The target is profilin from Caulochytrium protostelioides.

Target sequence: MNDLLNEGLLATKNIRHAAIVRRKDGAVKVMSPGNPFASKDFKMIEETFALADKTTPPTCGEPGFRFNDSKYTLVRCDDESIYAKNGKAGVVVTKTPQFYVAATYTTSMHASIAVEAVEKLSDYLRTKAAKSGS

Starting nanobody, numbered sequentially along the chain: QVQLQESGGGLVQAGGSLRLSCAASGSIDPRGDRGWYRQAPGKQREFVAISLRRGTKYAGSVKGRFTISRDNAKNTVYLQMNSLEPEDTAVYYCNVQAYFDTYWGQGTQVTVSA

Predicted complex (target, then binder):
Amino acid sequence: MNDLLNEGLLATKNIRHAAIVRRKDGAVKVMSPGNPFASKDFKMIEETFALADKTTPPTCGEPGFRFNDSKYTLVRCDDESIYAKNGKAGVVVTKTPQFYVAATYTTSMHASIAVEAVEKLSDYLRTKAAKSGS
Amino acid sequence: QVQLQESGGGLVQAGGSLRLSCAASGSIDPRGDRGWYRQAPGKQREFVAISLRRGTKYAGSVKGRFTISRDNAKNTVYLQMNSLEPEDTAVYYCNVQAYFDTYWGQGTQVTVSA
């Protein structure tokens, strides 16, 4: 779990903070040093995904996305991903069967590289969950 | 930077079919939503169809007659429109979500004559 976060996310140099969080209970399995991730962030993730399927076409709701003590504008929310931005900074959260993968990037980082890294790690976790009989 | 090129609109008789295409140029996120919206004269733009990461959704007025599909290798989204009715007459717009951005096409006219 720690190697996945370090090699898959932090090594890209395009992610400021990252966390892998168990969906069942919000337990942080691993996170970047100094990550301010807290239970309110887990709750915000859960509430945002819960709203994603309530409309046609889907929307993520109106109040924005508060994460790591910052406020972001939701750009995308489907049943597997949340993308939110504040200027040149942003948040990517993905949902897998067992985990959320959450990462932030800042102004000097490339948003598309951050997205690709988080989504690639999540696809790996989905494959691993499928092989274990889910 | 994503640029959208819509095609396939035109004039068709009621009961006929058209296939709209929307090709995106540039680097595009294959996971993003692709959609079709339409606007008839004097009306607000309305949702027609959307291809999500998982699955599709349709407006009730087109369900069973229209089919959205996508080819991520070609960065193209399609709308197959069958059993066309005069009420389907509108400018059809594609909508593409990629990473943190949303893009709209310029629109293509579909006219269905009785």

Every structure and effect described here is an unverified prediction, computed rather than measured.

## Mutant 1: Arg31His

We begin in the nanobody's CDR1, with Arg31His. The arginine forms a salt bridge with profilin's Glu116, rests against Glu119 and hydrogen-bonds through its backbone to Arg76, whose positive charge lies close to its own.

The predicted effect on binding is neutral, so the starting design remains the current lead. Histidine keeps the backbone bond and the Glu119 contact, gives up the salt bridge and gains a hydrogen bond to the target's Asp123. Gains and losses seem to cancel.

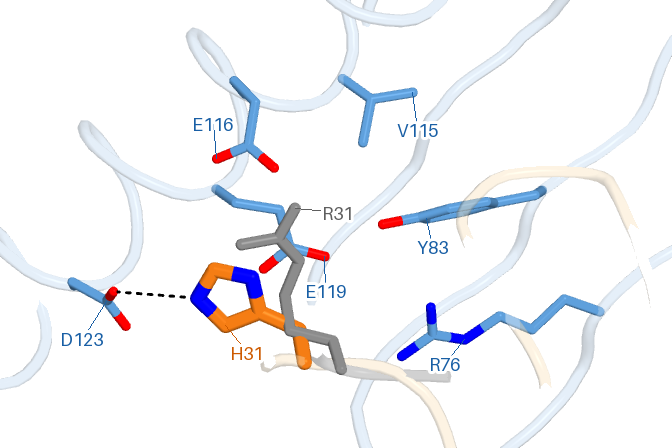
Arg31His with profilin's Arg76, Glu116, Glu119 and Asp123, showing the old side chain in gray, the new one in orange and target residues in blue. Each close-up shows one of several predicted models, with close polar atoms joined by dashes; the text goes by what most predictions agree on, which may be fewer bonds.

## Mutant 2: Arg31Leu

Arg31Leu replaces the same arginine, between profilin's Arg76 and Glu116, with a hydrophobic side chain.

This appears to boost predicted binding, and the mutant becomes the current lead. Leucine keeps the backbone bond and the packing on Glu119. The nanobody's Asp33 takes over from Asp29 in pairing with the target's Arg76, and its Arg54 gains a salt bridge to Asp123. Since histidine also removes the charge, the benefit may lie in leucine's nonpolar surface or in these rearrangements.

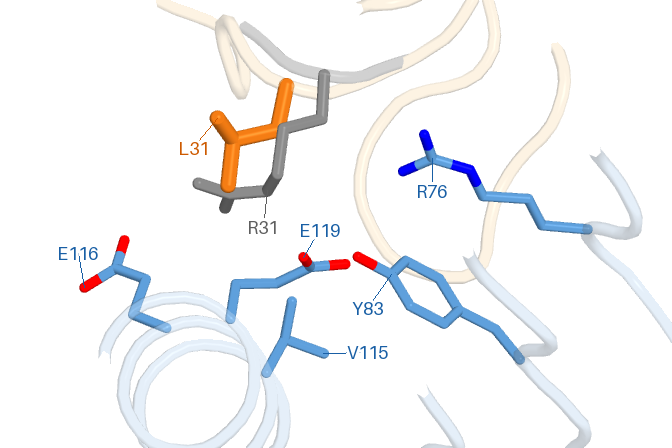
Arg31Leu with the target's Arg76, Glu116 and Glu119.

## Mutant 3: Asp101Gly

Over in CDR3, Asp101Gly removes a side chain that forms a salt bridge with profilin's Lys85.

Under this change, modelled binding is far worse. Glycine makes no lasting contact, and the nanobody's Tyr99 loses its hold on the target's Glu116. We can infer that the charge pair helps anchor the loop, though glycine's flexibility may also hurt.

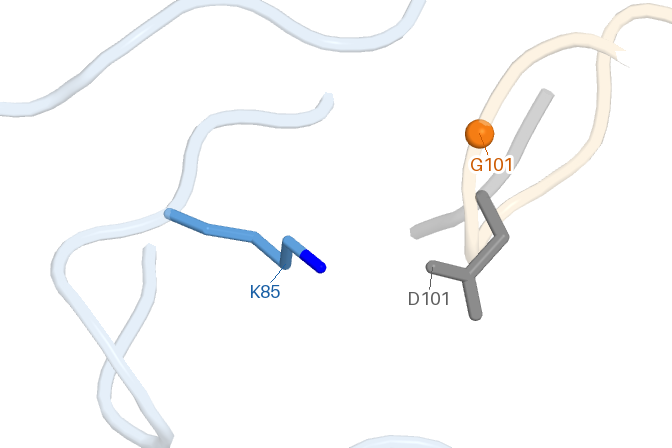
Asp101Gly with the target's Lys85.

## Mutant 4: Leu52His and Tyr99Trp

Here we make two changes, Leu52His in CDR2 and Tyr99Trp in CDR3. The leucine lies against profilin's Pro58. The tyrosine covers Ser112, Val115 and Glu116 on a target helix and hydrogen-bonds to that glutamate.

The computed verdict is that the pair strongly destabilizes binding. The model cannot place this nanobody with confidence, so we have no contacts to interpret and cannot divide the blame.

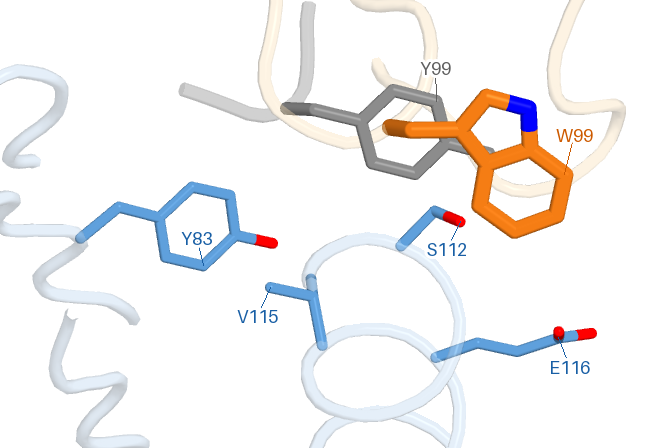
Tyr99Trp with the target's Tyr83, Ser112, Val115 and Glu116.

## Mutant 5: Tyr99His

Tyr99His puts a smaller ring in place of that tyrosine on profilin's helix.

According to the structural model, binding decreases sharply. Histidine still touches Ser112 and Glu116, but loses both the Val115 contact and the hydrogen bond. Tyrosine probably suits this spot because its ring covers nonpolar surface while its hydroxyl reaches the glutamate.

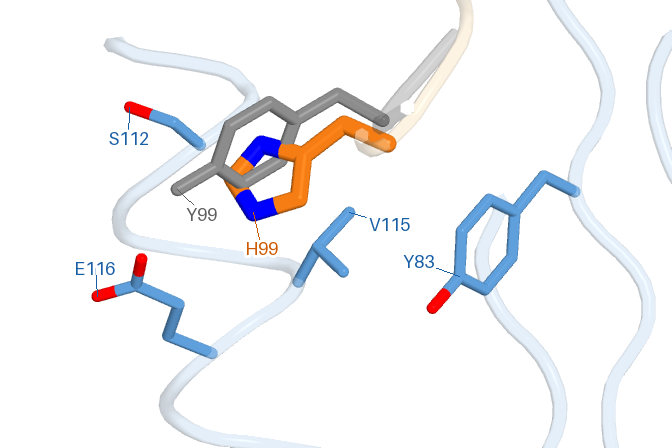
Tyr99His with the target's Ser112, Val115 and Glu116.

## Mutant 6: Ile50Val

Ile50Val trims one carbon from a CDR2 residue that sits against Pro57 and Pro58 in a profilin loop.

Predicted affinity falls steeply relative to the current lead. Valine keeps no steady contact with the target. Proline rings offer nonpolar surface, and the shorter side chain apparently cannot reach it.

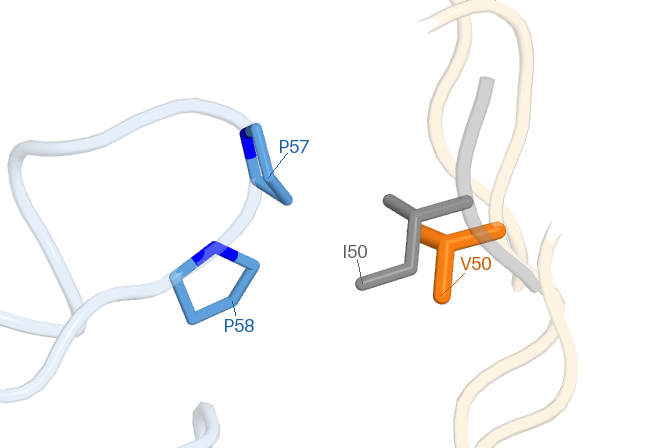
Ile50Val with the target's Pro57 and Pro58.

## Mutant 7: Arg54Tyr

Next comes Arg54Tyr, also in CDR2. The arginine forms salt bridges with profilin's Glu80 and Asp123, while lying near the positive Arg126.

The modelled effect on binding is strongly negative. Tyrosine packs against Glu80 and Arg126 and hydrogen-bonds to Asp123 and Arg126. The salt bridges go, as does packing between the nanobody's Tyr99 and the target's Glu116. Those losses may matter in this lead, but the contacts alone do not establish the cause.

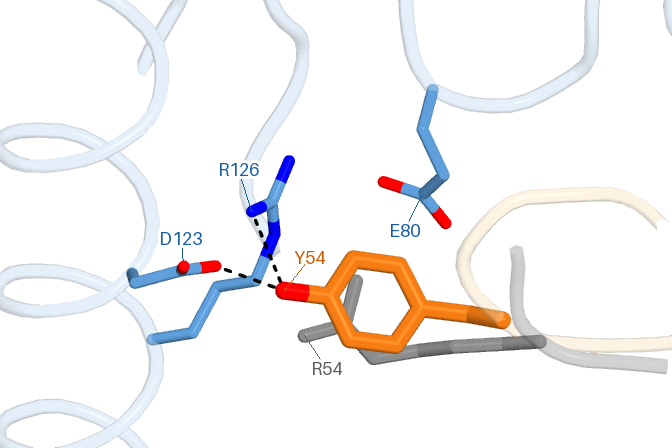
Arg54Tyr with the target's Glu80, Asp123 and Arg126.

## Mutant 8: Leu52Val

Leu52Val shortens the CDR2 leucine that rests on profilin's Pro58.

In the predictions, this appears to compromise binding severely. Valine has no stable target contact, and the nanobody's Arg54 loses its bridge to Asp123, although its Arg53 gains one to Glu80. As at position 50, reaching the prolines seems to take a longer hydrophobic side chain.

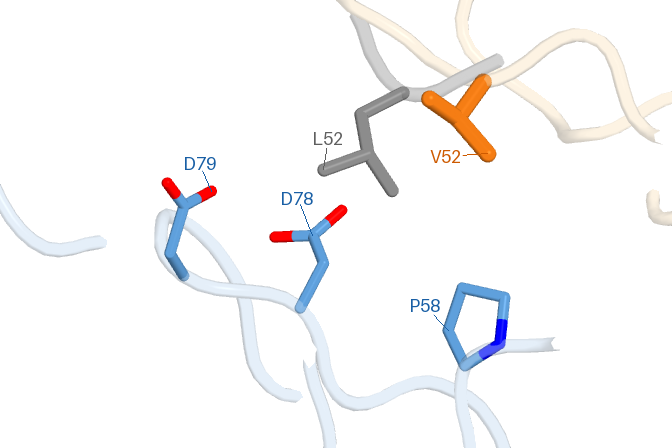
Leu52Val with the target's Pro58, Asp78 and Asp79.

## Mutant 9: Arg54Phe

Arg54Phe puts a nonpolar ring in place of the arginine bridging profilin's Glu80 and Asp123.

With this change, computed binding is far worse. No reliable bound arrangement emerges, so we have no contacts to explain the drop.

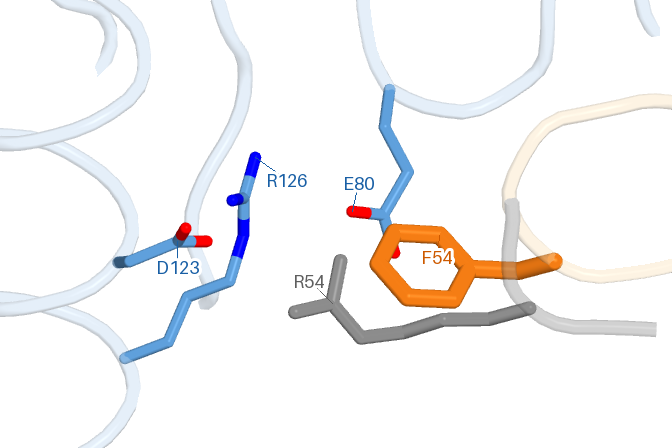
Arg54Phe with the target's Glu80, Asp123 and Arg126.

## Mutant 10: Asp33Tyr and Tyr99Leu

Now we combine Asp33Tyr in CDR1 with Tyr99Leu in CDR3. The aspartate pairs with profilin's Arg76 and touches the like-charged Asp78, while the tyrosine lies along the helix, bonded to Glu116.

The model finds the combination strongly destabilizing for binding. The new Tyr33 leans on Arg76 and hydrogen-bonds to Asp78, but forms no salt bridge. Leu99 touches the target's Tyr83, Ser112 and Val115, but not Glu116. Either lost polar interaction could be responsible.

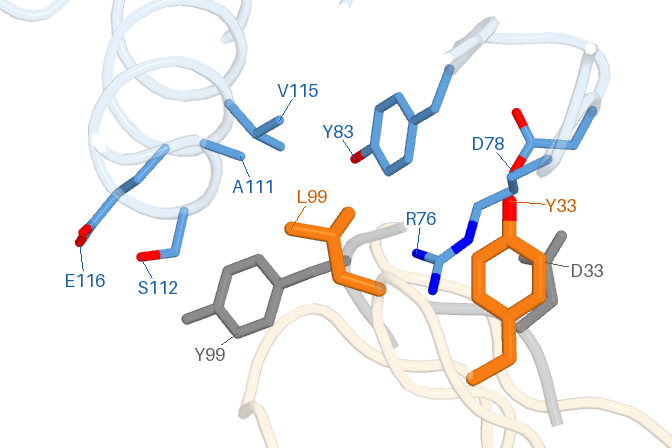
Asp33Tyr and Tyr99Leu with the target's Arg76, Asp78, Tyr83, Ser112, Val115 and Glu116.

## Mutant 11: Gly55Ser

Gly55Ser adds a small polar side chain at a CDR2 position with no regular target contact.

The structural model predicts increased binding, and we carry Ser55 forward alongside Leu31 in the current lead. Serine only grazes profilin's Asp79, which hardly explains the gain. Replacing glycine may steady the loop.

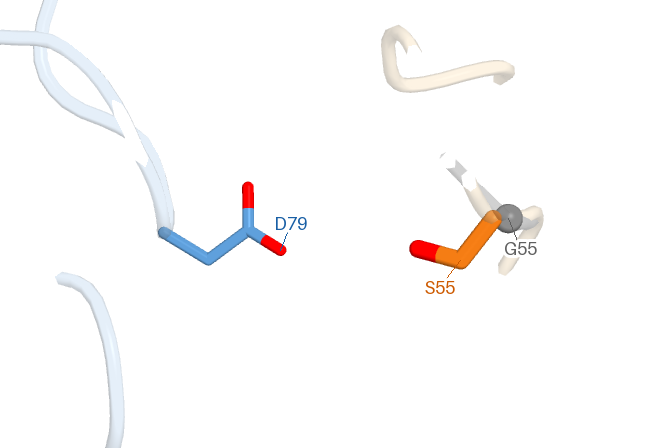
Gly55Ser with the target's Asp79.

## Mutant 12: Leu31Phe and Phe100Val

This mutant pairs Leu31Phe in CDR1 with Phe100Val in CDR3. Leu31 touches profilin's Glu119 and bonds through its backbone to Arg76. Phe100 sits among the target's Tyr83, Ala84, Lys85, Tyr105, Ala111 and Val115, with a backbone hydrogen bond to Lys85.

Predicted affinity rises, and both changes join the current lead. Phe31 adds packing on Glu116, while Val100 retains Tyr83, Lys85 and Ala111, and both backbone bonds survive. The larger ring at 31 may cover the helix better, or valine may fit more easily at 100, but we cannot credit either separately.

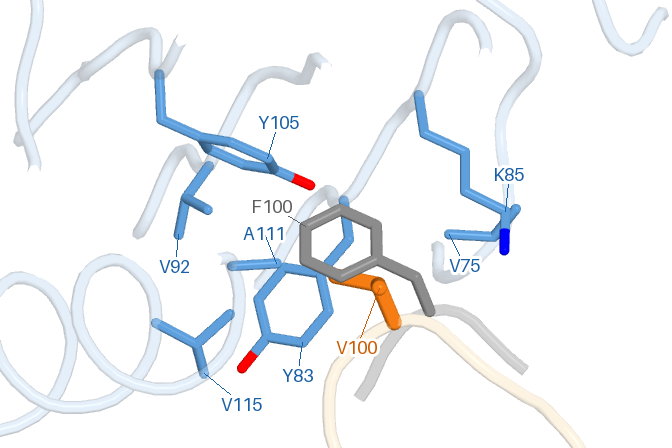
Phe100Val with the target's Tyr83, Lys85, Tyr105, Ala111 and Val115.

## Mutant 13: Gly32Ser and Arg54Met

Here Gly32Ser in CDR1 accompanies Arg54Met in CDR2. The glycine just brushes profilin's Arg76. The arginine bridges Glu80 and Asp123 and now also packs against Arg126.

Their expected effect on binding is strongly negative. Serine still only brushes Arg76, and methionine keeps the packing without the salt bridges. In CDR3, Gln97 trades its side-chain hold on the target's Arg76 for a backbone bond, and Tyr99 loses its bond to Glu116. Either change could be behind that shift.

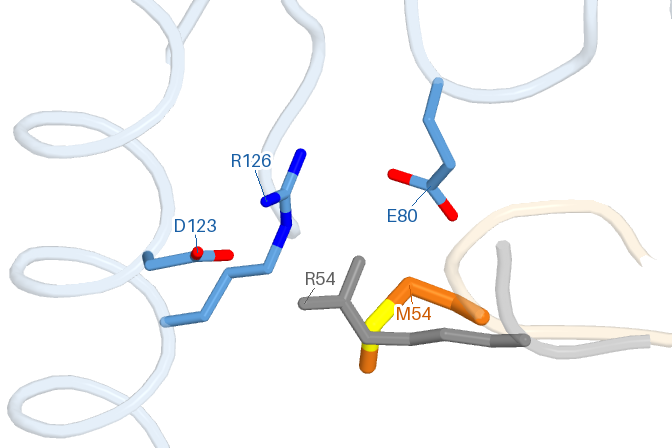
Arg54Met with the target's Glu80, Asp123 and Arg126.

## Mutant 14: Asp33Ser

Asp33Ser removes the CDR1 charge that pairs with profilin's Arg76 and sits beside Asp78.

This appears to weaken modelled binding. Serine scarcely reaches either residue, and the nanobody's Ile50 and Leu52 slip off the target's Pro57 and Pro58, respectively. The salt bridge seems worth more than relief from the neighboring negative charge.

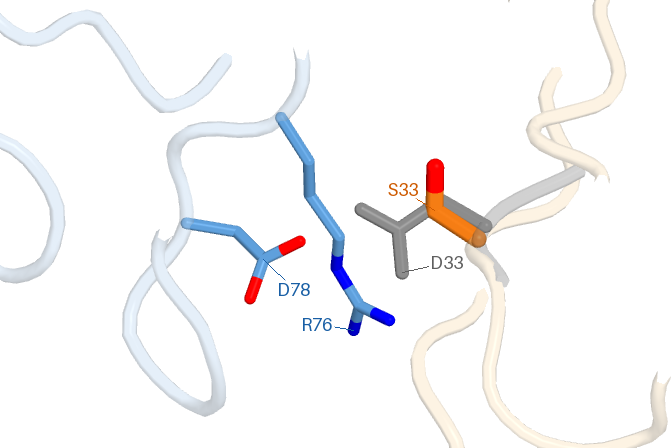
Asp33Ser with the target's Arg76 and Asp78.

## Mutant 15: Arg54His

Arg54His offers a compact polar ring in place of the arginine that contacts profilin's Glu80, Asp123 and Arg126.

Under this change, predicted binding is essentially unaffected, and the current lead stands. Histidine touches and hydrogen-bonds to Glu80. The salt bridges are evidently dispensable here, perhaps because repulsion from Arg126 disappears with them.

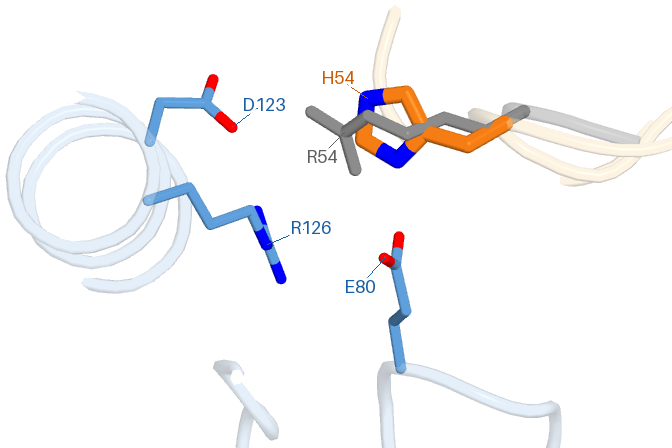
Arg54His with the target's Glu80, Asp123 and Arg126.

## Mutant 16: Arg54Pro

Arg54Pro swaps the same arginine, with its bridges to profilin's Glu80 and Asp123, for a residue that constrains the backbone.

The computed verdict is that it destabilizes binding. Proline touches only Glu80, and the nanobody's Gln97 loses its hydrogen bond to the target's Arg76. Proline may bend CDR2 unfavorably while offering little contact in return.

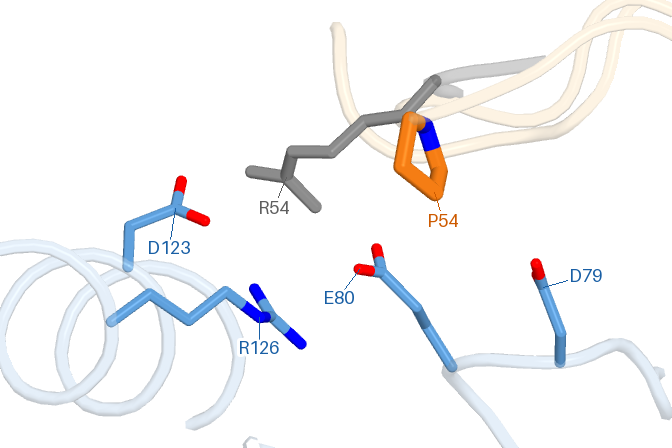
Arg54Pro with the target's Asp79, Glu80, Asp123 and Arg126.

## Mutant 17: Gly32Ser

Now we take Gly32Ser alone, at the CDR1 glycine that skims profilin's Arg76.

According to the model, binding decreases, though less than when Arg54Met accompanies it. Serine adds no real contact, and the nanobody's Gln97 again loses its hydrogen bond to Arg76. The loop may need glycine's small size or backbone freedom.

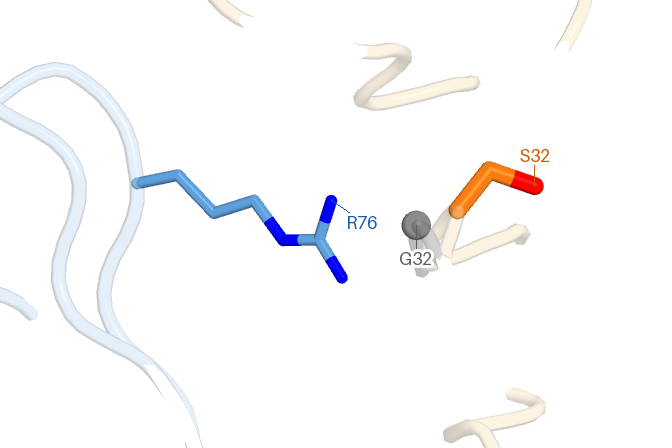
Gly32Ser with the target's Arg76.

## Mutant 18: Arg54Phe

We return to Arg54Phe, removing the bridges to profilin's Glu80 and Asp123 in a lead that now carries Phe31, Ser55 and Val100.

Predicted affinity stays about level, so we keep the current lead. The ring packs against Glu80 and Arg126. The nanobody's Gln97 loses its bond to Arg76 here too, so that loss alone need not be costly. The same change is very damaging in mutant 9, which suggests that tolerance at 54 depends on the rest of the nanobody.

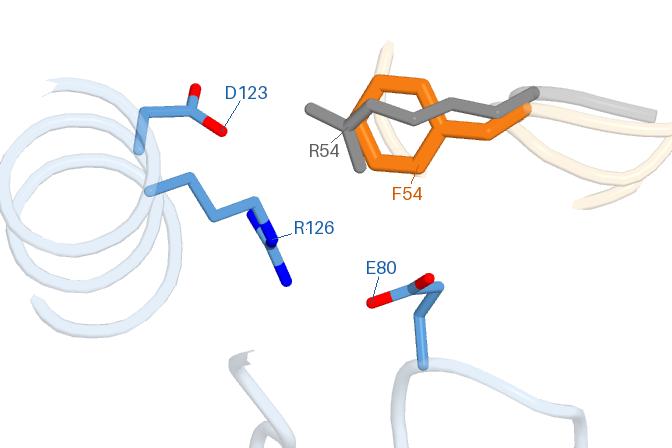
Arg54Phe with the target's Glu80, Asp123 and Arg126.

## What this profilin wants

The best design overall is mutant 12, which differs from the start by Arg31Phe, Gly55Ser and Phe100Val. It is predicted to bind far better than the start, with a confidently modelled interface.

Final sequence: QVQLQESGGGLVQAGGSLRLSCAASGSIDPFGDRGWYRQAPGKQREFVAISLRRSTKYAGSVKGRFTISRDNAKNTVYLQMNSLEPEDTAVYYCNVQAYVDTYWGQGTQVTVSA

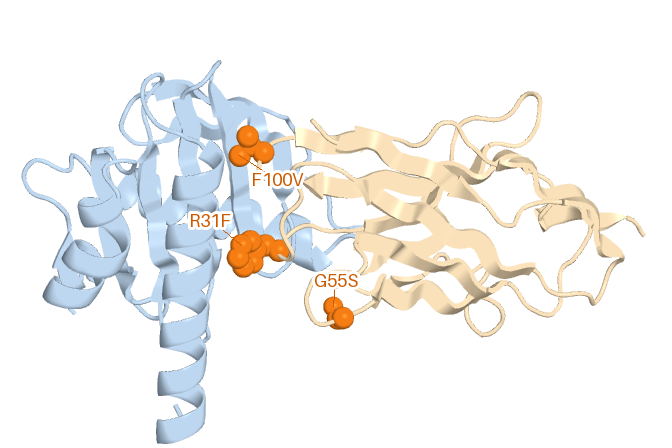
The whole final complex, with profilin in pale blue, the nanobody in pale orange and the side chains that differ from the start as orange spheres.

The predictions favor acidic nanobody residues facing two of profilin's positive charges: Asp33 for Arg76 and Asp101 for Lys85. Along the target's helix, they favor tyrosine at 99, covering Val115 and bonding to Glu116, and a hydrophobic residue at 31 against Glu119. Valine suffices at 100, at least together with Phe31. The target's Pro57 and Pro58 call for nonpolar side chains with the reach of Ile50 and Leu52.

The nanobody's Arg53 and Arg54 meet the acidic patch of Glu80, Glu119 and Asp123, although Arg53 is never varied. Arginine is the dependable choice at 54, with histidine or phenylalanine tolerated in the final design. Serine is preferred over glycine at 55, and glycine over serine at 32.

The predictions argue against shortening 50 or 52, removing the charge at 33 or 101, replacing Tyr99, or putting proline at 54. They also caution against assuming that a change at 54 will behave the same way once the rest of the nanobody has changed.